Editing a nanobody against a Novosphingobium MarR family regulator

The target was a DNA-binding MarR family transcriptional regulator from Novosphingobium.

Target sequence: MASDAAPPATIEALEAQLSYLINRLASHGQSRLGAMLKQSGASLIVLRTLSVLHIEGGLTINEIAERTFSEQSKASRTIDSMVAAGLVERHTPDNDLRRREVVLTQAGRKLLLDCWPQMELFNALVCKGISEEDLATTRRVLMAMTANLRP

Starting nanobody (numbered sequentially along the chain): QVQLVESGGGLVQAGDSLRLSCAASGRTNINGAMGWFRQALGKEREFVAVIRLRYGTTYYTDSVKGRFTISRDNAKNTVYLQMNSLKPEDTAVYYCARFLGGLQSRSLWGEIEAYWGQGTQVTVSS

Predicted complex (target, then binder):
């Protein structure tokens, strides 16, 4: 380990770095899931948005961006297009007139439910052949790594 | 798997106040919403008020704004409806509802999957 400050000497060493593996998995996963969702017309950001609203509902753009791992400007444009498509709508709570919330419509809920079997197939594909013990460890480690990067 | 018990109904005179309570038991969580609907004799059930449990944001039907206040006590899994300046038009059976998912558009609140209480009668005499 005398040259730990130096770049990897081989492609194999570069590709074995955990940050490299995580980014590669994310890239392949987004590509594969996008292809699986193509016939439904939903993009990954739309599906994530519908999922978060299904669970928590009545979220601001800022809260949606946080939950979907997207920048606020992208979340805002996505919500604008989803409103235009009738998938979500904006509400203002009676006890906080500054809060602009986004909620699911019937069409948004239907699109989420129509896409969910493909999400289950994707998750099964990713986890194929991996023991429950290894999956439990992986979840724990990924959550710890994510926590280390929070501001 | 969630049970809801309403209490606090009764007979009062116009101008009086009442406070309804709804205690939730069984498998509950902080996500989603709880609220109140009412059904007057011979009429359809109508939305009254809803509160989001995690965030505390509230929504009311227009006819009760300024008179009714919904609140929650998450530690007790209980929501309350404080009803002030009661009118004969408020006479109804009041039902507590627990919505399983996040808050959806208002047009769906009576149609989505929810747990309902058995109702408590509120009667306001003139």
């Amino acid at each position: 380990m005398a040259s730990d400050a130096a770049p990897p000497a081989t492609i194999e060493a570069l590709e074995a770095q955990l940050s490299y593996l995580i980014n590669r998995l994310a890239s392949h996963g987004q590509s594969r899931l996008g292809a699986m969702l193509k016939q439904s017309g939903a993009s990954l950001i739309v599906l994530r948005t519908l999922s978060v609203l299904h669970i928590e509902g009545g979220l601001t753009i800022n809260e949606i961006a946080e939950r979907t791992f997207s920048e606020q400007s992208k979340a805002s444009r996505t919500i604008d297009s989803m409103v235009a498509a009738g998938l979500v709508e904006r509400h203002t709570p009676d006890n906080d007139l500054r809060r602009r919330e986004v909620v699911l419509t019937q069409a948004g809920r239907k699109l989420l439910l129509d896409c969910w079997p493909q999400m289950e197939l994707f998750n099964a594909l990713v986890c194929k052949g991996i023991s429950e013990e290894d999956l439990a460890t992986t979840r724990r480690v990924l959550m710890a790594m994510t926590a280390n990067l929070r501001p | 798997q969630v049970q809801l018990v309403e209490s606090g109904g009764g007979l009062v005179q116009a101008g009086d106040s009442l406070r309804l309570s709804c205690a939730a038991s069984g498998r509950t969580n902080i996500n989603g919403a709880m609220g109140w609907f009412r059904q007057a004799l011979g009429k359809e059930r109508e939305f009254v008020a809803v509160i989001r449990l995690r965030y505390g944001t509230t929504y009311y039907t227009d006819s009760v704004k300024g008179r009714f206040t919904i609140s929650r006590d998450n530690a007790k899994n209980t929501v309350y409806l404080q009803m002030n300046s009661l009118k004969p038009e408020d006479t109804a059976v009041y039902y507590c509802a627990r919505f399983l998912g996040g808050l959806q558009s208002r047009s769906l609140w009576g149609e989505i999957e929810a747990y309902w209480g058995q109702g408590t009668q509120v009667t306001v005499s003139s």

All structures and binding outcomes here were computed, and none was measured.

Candidate 1. It seemed that Tyr55→Trp + Ser105→Trp left predicted affinity far lower than that of the starting design, the running best. In the binder's CDR2, Tyr55 had hydrogen-bonded to target Glu56 and rested against Leu59. In CDR3, Ser105 had touched target Glu89 and made a backbone hydrogen bond with Leu104. Two bulky indoles may have crowded these sites, but the candidate could not be placed reliably on the target.

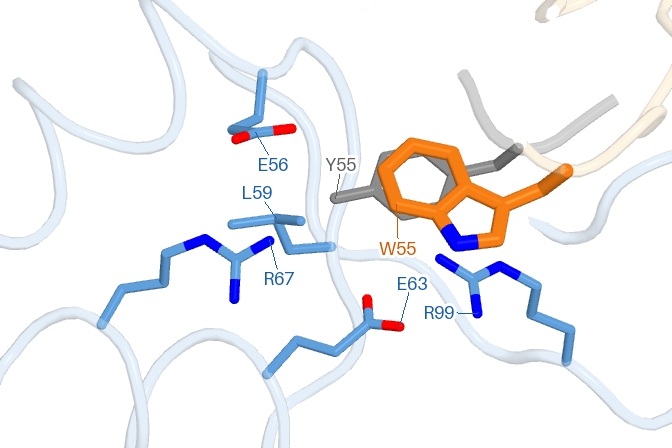
Tyr55→Trp near target Glu56, Leu59 and Glu63, with the old side chain gray, the new one orange and target residues blue. These views use one predicted model apiece and draw its polar contacts as dashes; some don't hold up in repeat predictions, and the text doesn't count them.

Candidate 2. The predicted outcome of Arg54→Tyr + Thr58→Asn + Gly102→Val + Leu108→Asn was a greatly destabilized complex. Binder Arg54 had lacked a steady partner, Thr58 had hydrogen-bonded through its backbone to target Asp94 and Asn95, and Leu108 had leaned on target Thr105 and Gln106. Binder Gly102 had made backbone hydrogen bonds with the target's helical His54 and Ile55, a close approach that valine might obstruct. No dependable pose emerged to test that idea.

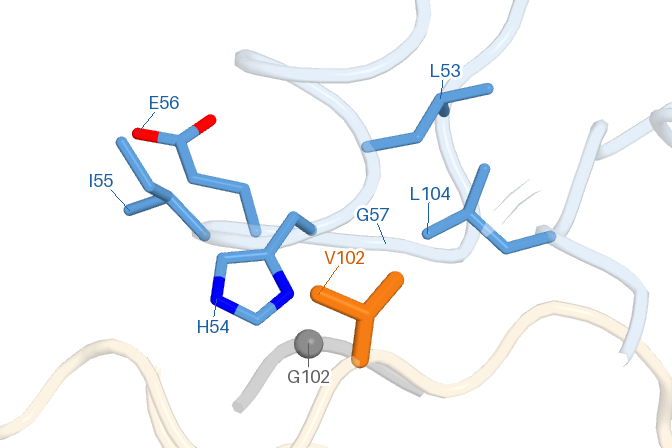
Gly102→Val, laid onto the earlier pose, near target His54, Ile55 and Glu56.

Candidate 3. As for Arg52→Ser + Gly102→Ile + Leu103→Phe + Leu108→Glu, the binder ended up with much worse predicted binding and an uncertain placement. Its Arg52 had formed a salt bridge with target Glu101 and hydrogen bonds to the backbone of Glu56, Gly57 and Gly58. Serine is too short and uncharged to replace that network. The other edits added bulk at Gly102, enlarged the residue touching target Val103, and put a charge beside target Thr105 and Gln106.

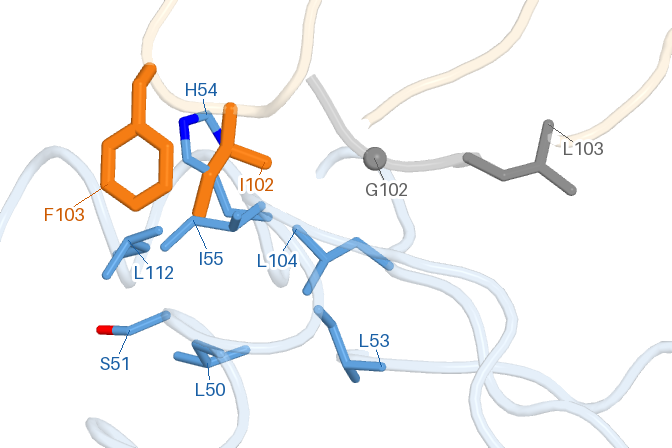
Gly102→Ile + Leu103→Phe, laid onto the earlier pose, near target His54, Ile55 and Leu104.

Candidate 4. My read on Tyr55→Gln + Leu103→Ala was a large loss in predicted affinity. Glutamine can hydrogen-bond but lacks the ring that had lain against target Leu59, and alanine offers little of leucine's reach toward target Val103. Lost nonpolar contact was a plausible cause, although the model settled on no trustworthy arrangement.

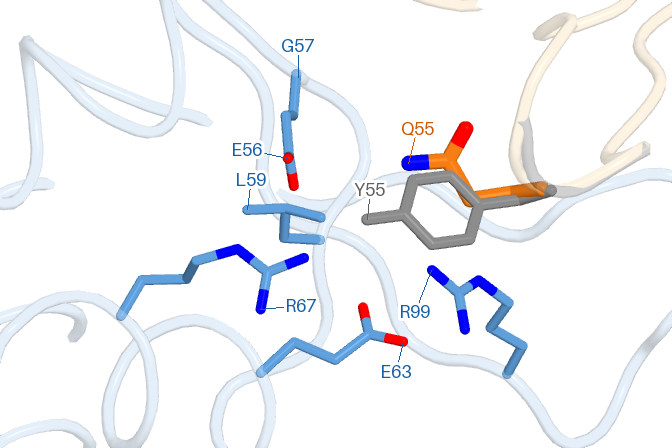
Tyr55→Gln, laid onto the earlier pose, near target Glu56, Leu59 and Glu63.

Candidate 5. Swapping in Tyr59→Phe + Ser105→Trp was predicted to leave a far weaker binder, with no well-defined pose. In CDR2, Tyr59 had rested on target Pro93 and hydrogen-bonded to Glu101, and phenylalanine lacks the hydroxyl for that bond. However, Ser105→Trp had also appeared in candidate 1, so bulk beside the target's strands could equally have been responsible.

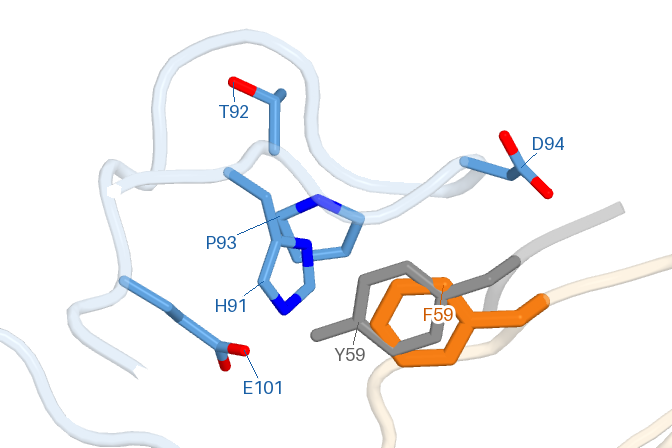
Tyr59→Phe near target His91, Pro93 and Glu101.

Candidate 6. Probably, going by the prediction, Arg52→Tyr + Gly56→Asn left the binder holding the target much less tightly. Tyrosine could not preserve the salt bridge to target Glu101. Binder Gly56 had made a backbone hydrogen bond to target Asn95, and a side chain there might have altered the shape of CDR2. The new contacts could not be determined.

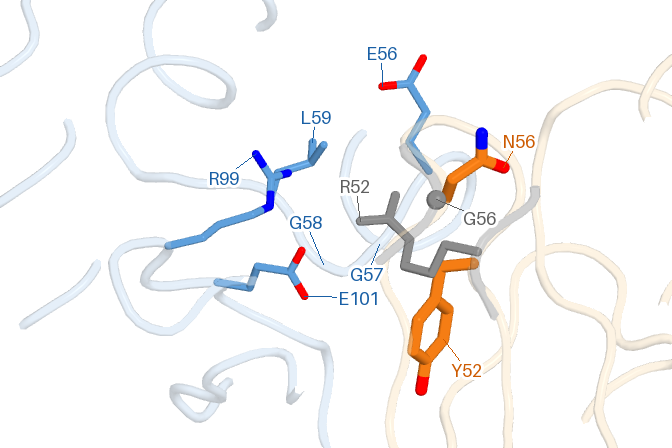
Arg52→Tyr + Gly56→Asn, laid onto the earlier pose, near target Gly58, Arg99 and Glu101.

Candidate 7. It seemed that Thr57→Pro + Leu108→Asp left modelled affinity far lower, again without a credible pose. Binder Thr57 had sat against target Pro93. Proline restricts the backbone and might have disturbed the neighbouring hydrogen bonds to target Asp94 and Asn95. Aspartate, meanwhile, replaced a nonpolar contact at target Thr105 and Gln106 with a charge that is costly to bury.

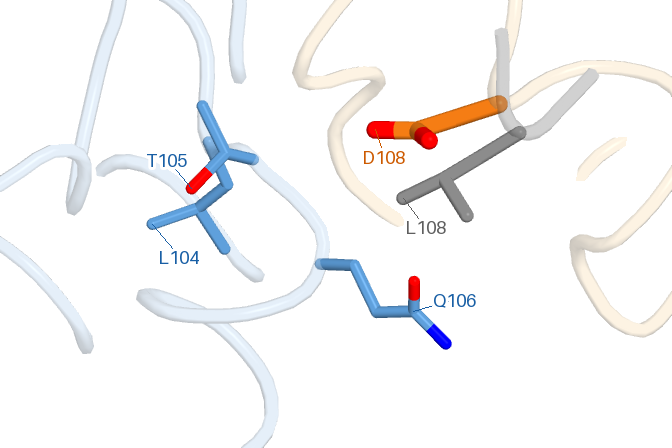
Leu108→Asp, laid onto the earlier pose, near target Leu104, Thr105 and Gln106.

Candidate 8. The computed outcome of Gly102→Arg + Leu103→Met + Ser105→Ala + Leu108→Ile, all in CDR3, was a severely destabilized complex. The last three edits were fairly conservative changes facing target Val103, Glu89 and Thr105, respectively. Arginine in place of the glycine beside target His54 and Ile55 was the likeliest culprit, but the pose was unresolved and that edit was never tested alone.

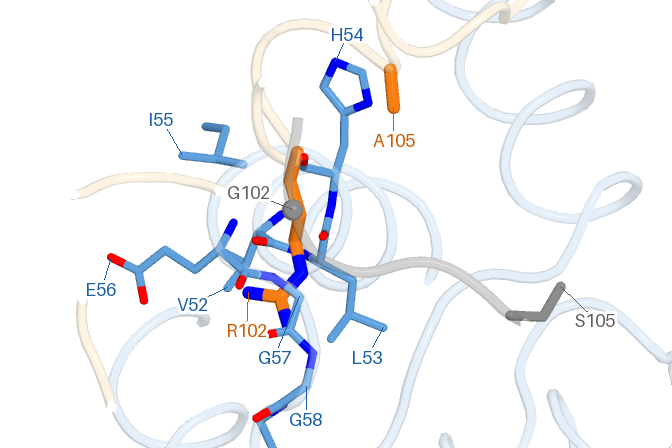
Gly102→Arg + Ser105→Ala, laid onto the earlier pose, with target His54, Ile55 and Glu56.

Candidate 9. As for Gly56→Glu + Tyr59→Trp, the binder ended up binding worse in the prediction, and its position was uncertain. Glutamate brought a negative charge toward the target loop holding Asn95 and the acidic Asp94. Tryptophan, like phenylalanine earlier, removed the hydroxyl suited to target Glu101. The starting design remained the running best.

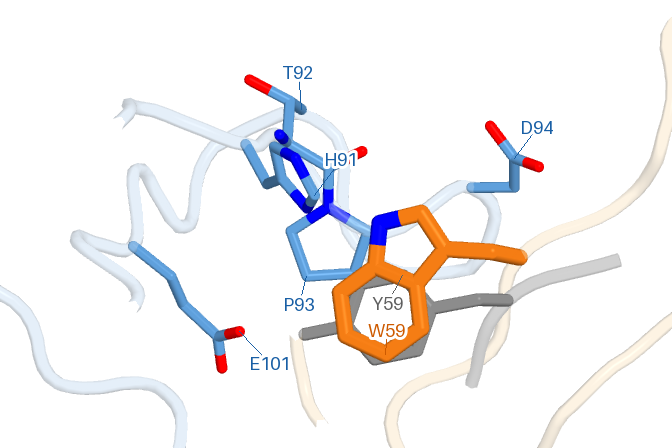
Tyr59→Trp near target Thr92, Pro93 and Glu101.

Candidate 10. My read on Thr58→Ile + Leu103→Tyr was a large gain in predicted affinity, and both edits were carried forward. Binder Ile58 kept threonine's contacts with target Asp94 and Asn95, while Tyr103 only grazed target Gly57, Val103 and Leu104. The larger changes lay elsewhere: binder Arg54 gained a salt bridge with target Glu56, Thr57 met target Glu101, and Tyr59 met target Thr92. Binder Arg52 lost its contact with target Gly58 and its bond to the Glu56 backbone. A favourable resettling of CDR2 may have explained the gain better than either new side chain's own contacts.

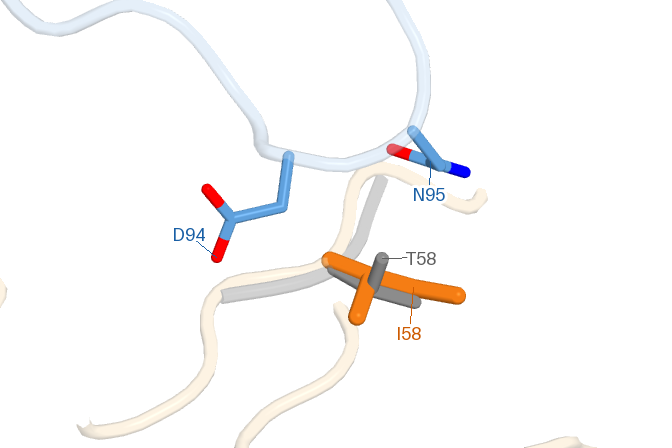
Thr58→Ile beside target Asp94 and Asn95.

Candidate 11. Swapping in Gln104→Trp + Ile112→Phe left an about equally good binder by prediction, so neither edit was kept. In CDR3, Gln104 had brushed the target from Val103 to Gln106, whereas tryptophan brushed only Val103. Binder Phe112 reached target Arg109, where isoleucine had lacked a steady partner. Aromatic rings pair well with arginine, but this brought no net benefit.

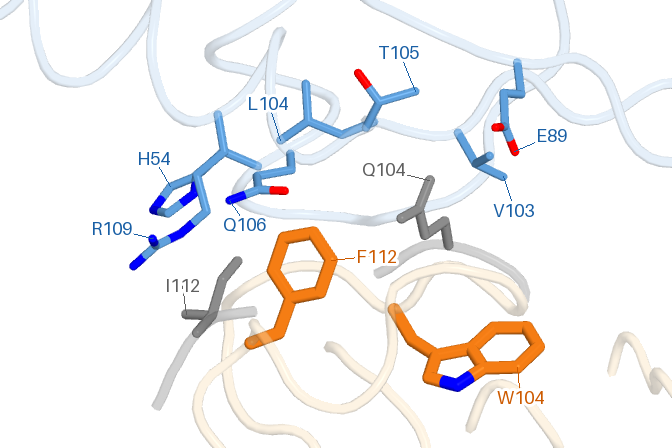
Gln104→Trp + Ile112→Phe near target Val103, Gln106 and Arg109.

Candidate 12. Probably, Ile58→Thr + Leu100→Val + Tyr103→Leu + Leu108→Glu left the binder attached far less tightly, as modelled, and no reliable pose was found. Two edits undid candidate 10, which may have accounted for much of the loss. The others shortened a residue that lightly touched target Ile55 and charged one that by then had no steady contact.

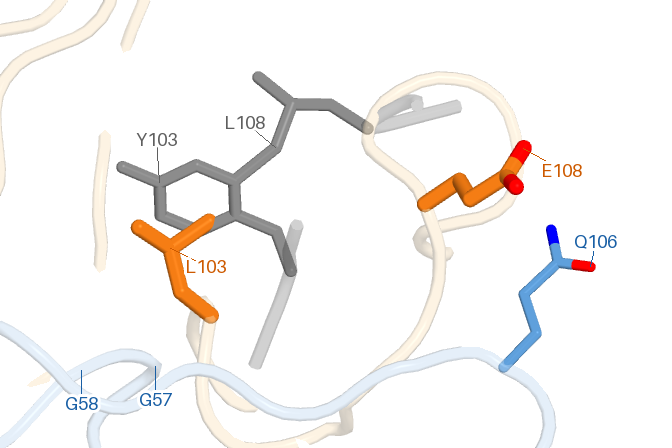
Tyr103→Leu + Leu108→Glu, laid onto the earlier pose, near target Gly57, Gly58 and Gln106.

Candidate 13. It seemed that Gly32→Asp + Gln104→Val left predicted affinity much lower, with the binder's placement in doubt. In CDR1, Gly32 had lain just within reach of target Ile55 and Glu56, so aspartate may have met charge repulsion. Valine might have reshaped CDR3 near target Val103. The slight original contacts did not explain so large a loss.

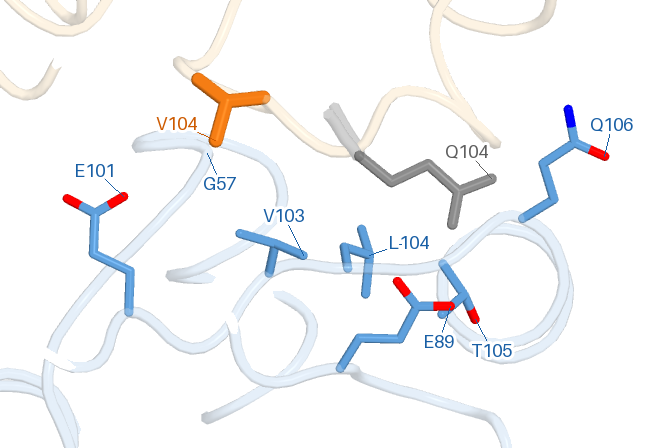
Gln104→Val, laid onto the earlier pose, near target Val103, Leu104 and Gln106.

Candidate 14. The predicted outcome of Ile58→Met + Gly101→Asp was a strongly destabilized complex with no settled geometry. Methionine could in principle have kept the backbone bonds to target Asp94 and Asn95. Binder Gly101 had skimmed target His54 and Ile55, so added bulk and charge beside that helix seemed the likelier problem, though this remained an inference.

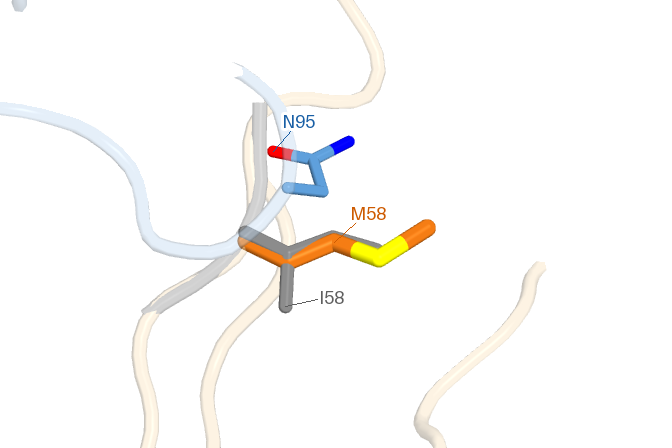
Ile58→Met beside target Asn95.

Candidate 15. As for Thr57→Ser + Arg106→Pro + Leu108→Asn + Ile112→Phe, the binder ended up with better predicted binding and became the running best. Its Ser57 kept threonine's contact with target Pro93 and hydrogen bond to Glu101, and added a bond to Arg99. In CDR3, three positions without steady partners found the target: Pro106 lay against His91, Phe112 lay against Gln106, and Asn108 lightly touched Gln106. Binder Arg52 also regained its contact with target Gly58. Broader contact plausibly helped, but no edit could be credited alone.

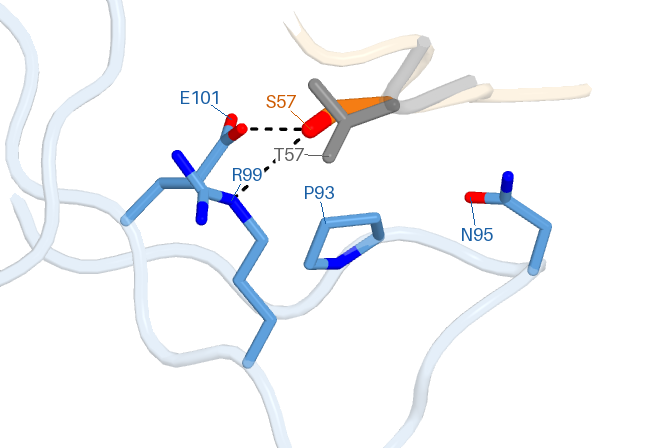
Thr57→Ser near target Pro93, Arg99 and Glu101.

Candidate 16. My read on Ile58→Lys + Phe112→His was probably no real difference in computed affinity, and the running best stayed. Binder Lys58 reproduced isoleucine's contacts with target Asp94 and Asn95, consistent with a position that works largely through its backbone. Binder His112 lost phenylalanine's contact with target Gln106, suggesting that this contact was modest unless the two edits offset each other.

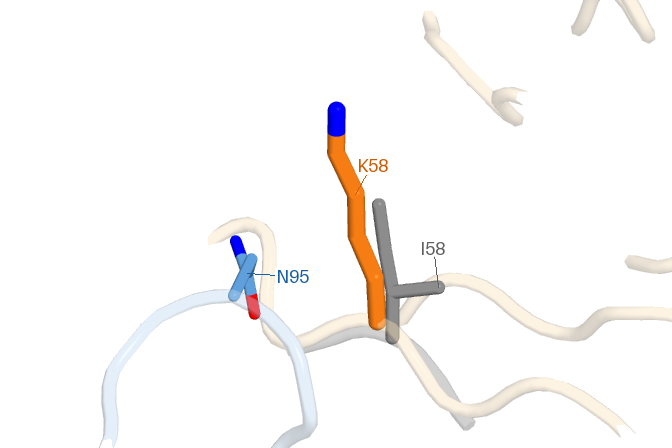
Ile58→Lys beside target Asn95.

Candidate 17. Swapping in Tyr55→Arg + Gln104→Trp was predicted to leave a stronger binder, and both edits joined the running best. Binder Tyr55 had by then been lying against target Glu63 and Arg99 and hydrogen-bonding to Arg67. Arginine formed salt bridges with target Glu56 and Glu63 and rested on Leu59, despite the nearby positive Arg67 and Arg99. Binder Trp104, like glutamine, only grazed target Val103. Elsewhere, binder Tyr103 gained a hydrogen bond to target His54, Ser105 met target His91, and Phe112 met target Thr105. The salt bridges were the likeliest explanation, though the edits were not separated.

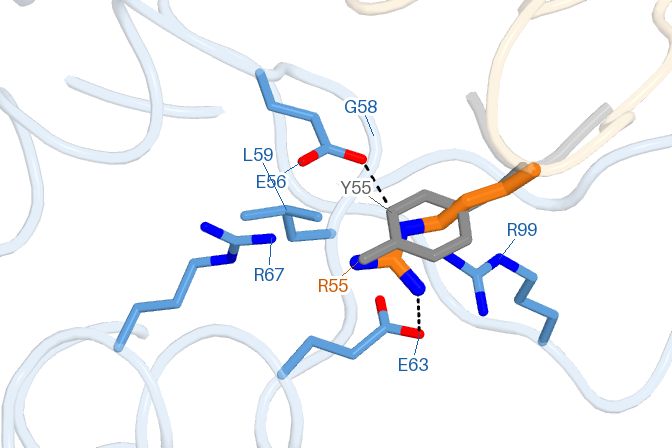
Tyr55→Arg among target Glu56, Leu59, Glu63, Arg67 and Arg99.

Candidate 18. Probably, Arg52→Tyr + Arg55→His + Gly101→Thr + Phe112→Trp left the binder holding less tightly in the model, and the edits were dropped. Binder Tyr52 still touched target Gly58 but lost the Glu101 salt bridge. Binder His55 hydrogen-bonded to target Gly58 and Glu101, giving up the bridges to Glu56 and Glu63. Of their earlier target contacts, position 101 kept only a light touch on His54 and position 112 only Gln106. Binder Tyr103 traded its bond to target His54 for one to Arg109, and Ser105 left target His91. Losing the charge pairs plausibly outweighed the new hydrogen bonds.

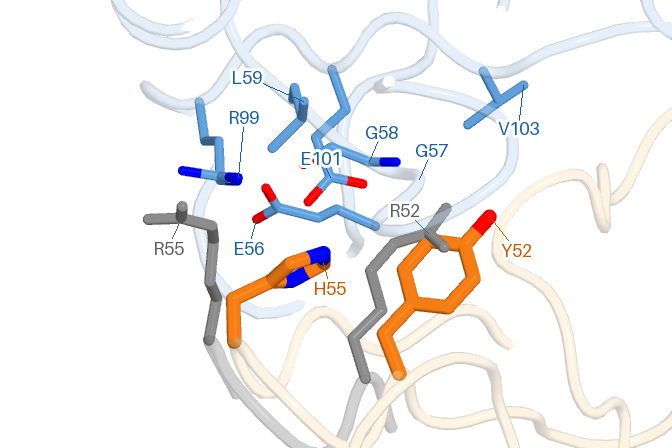
Arg55→His + Arg52→Tyr near target Glu56, Gly58 and Glu101.

The best design overall was candidate 17, which had a confidently modelled interface and was predicted to bind far better than the start. It carried Tyr55→Arg + Thr57→Ser + Thr58→Ile + Leu103→Tyr + Gln104→Trp + Arg106→Pro + Leu108→Asn + Ile112→Phe.

Final sequence: QVQLVESGGGLVQAGDSLRLSCAASGRTNINGAMGWFRQALGKEREFVAVIRLRRGSIYYTDSVKGRFTISRDNAKNTVYLQMNSLKPEDTAVYYCARFLGGYWSPSNWGEFEAYWGQGTQVTVSS

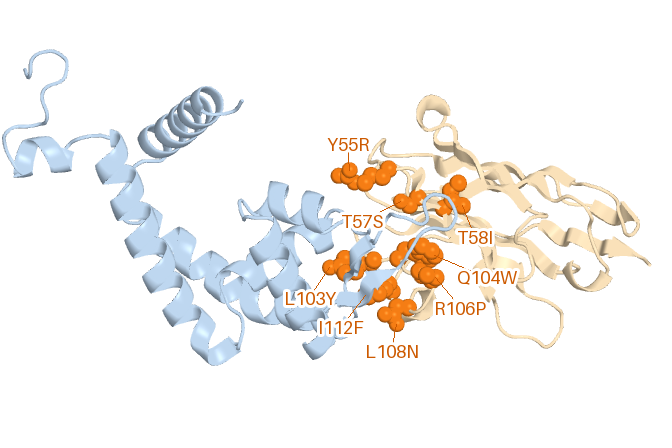
The whole final complex, with the target pale blue, the binder pale orange and side chains that differ from the start as orange spheres.

For this target, the predictions favoured a positively charged CDR2, with arginines at 52, 54 and 55 pairing with target Glu101, Glu56 and Glu63. They also favoured a close fit along the target's Pro93 to Asn95 loop: glycine at binder position 56, a small hydroxyl side chain at 57, backbone hydrogen bonding at 58 (isoleucine or lysine served), and tyrosine at 59 to reach target Glu101. Framework Tyr60 and Lys65 held target Asp94 throughout the start and final models.

In CDR3, the predictions favoured glycine at 101 and 102 beside the target's His54 helix, tyrosine at 103, compact Ser105 and Pro106 against target His91, and phenylalanine at 112 near target Gln106 and Arg109, though histidine was tolerated there. They argued against removing the arginines, losing the Tyr59 hydroxyl, enlarging the interface glycines or Ser105, and placing acids at binder positions 32, 56, 101 or 108. Every one of these edits was made alongside others, so the advice for any single position remained an inference.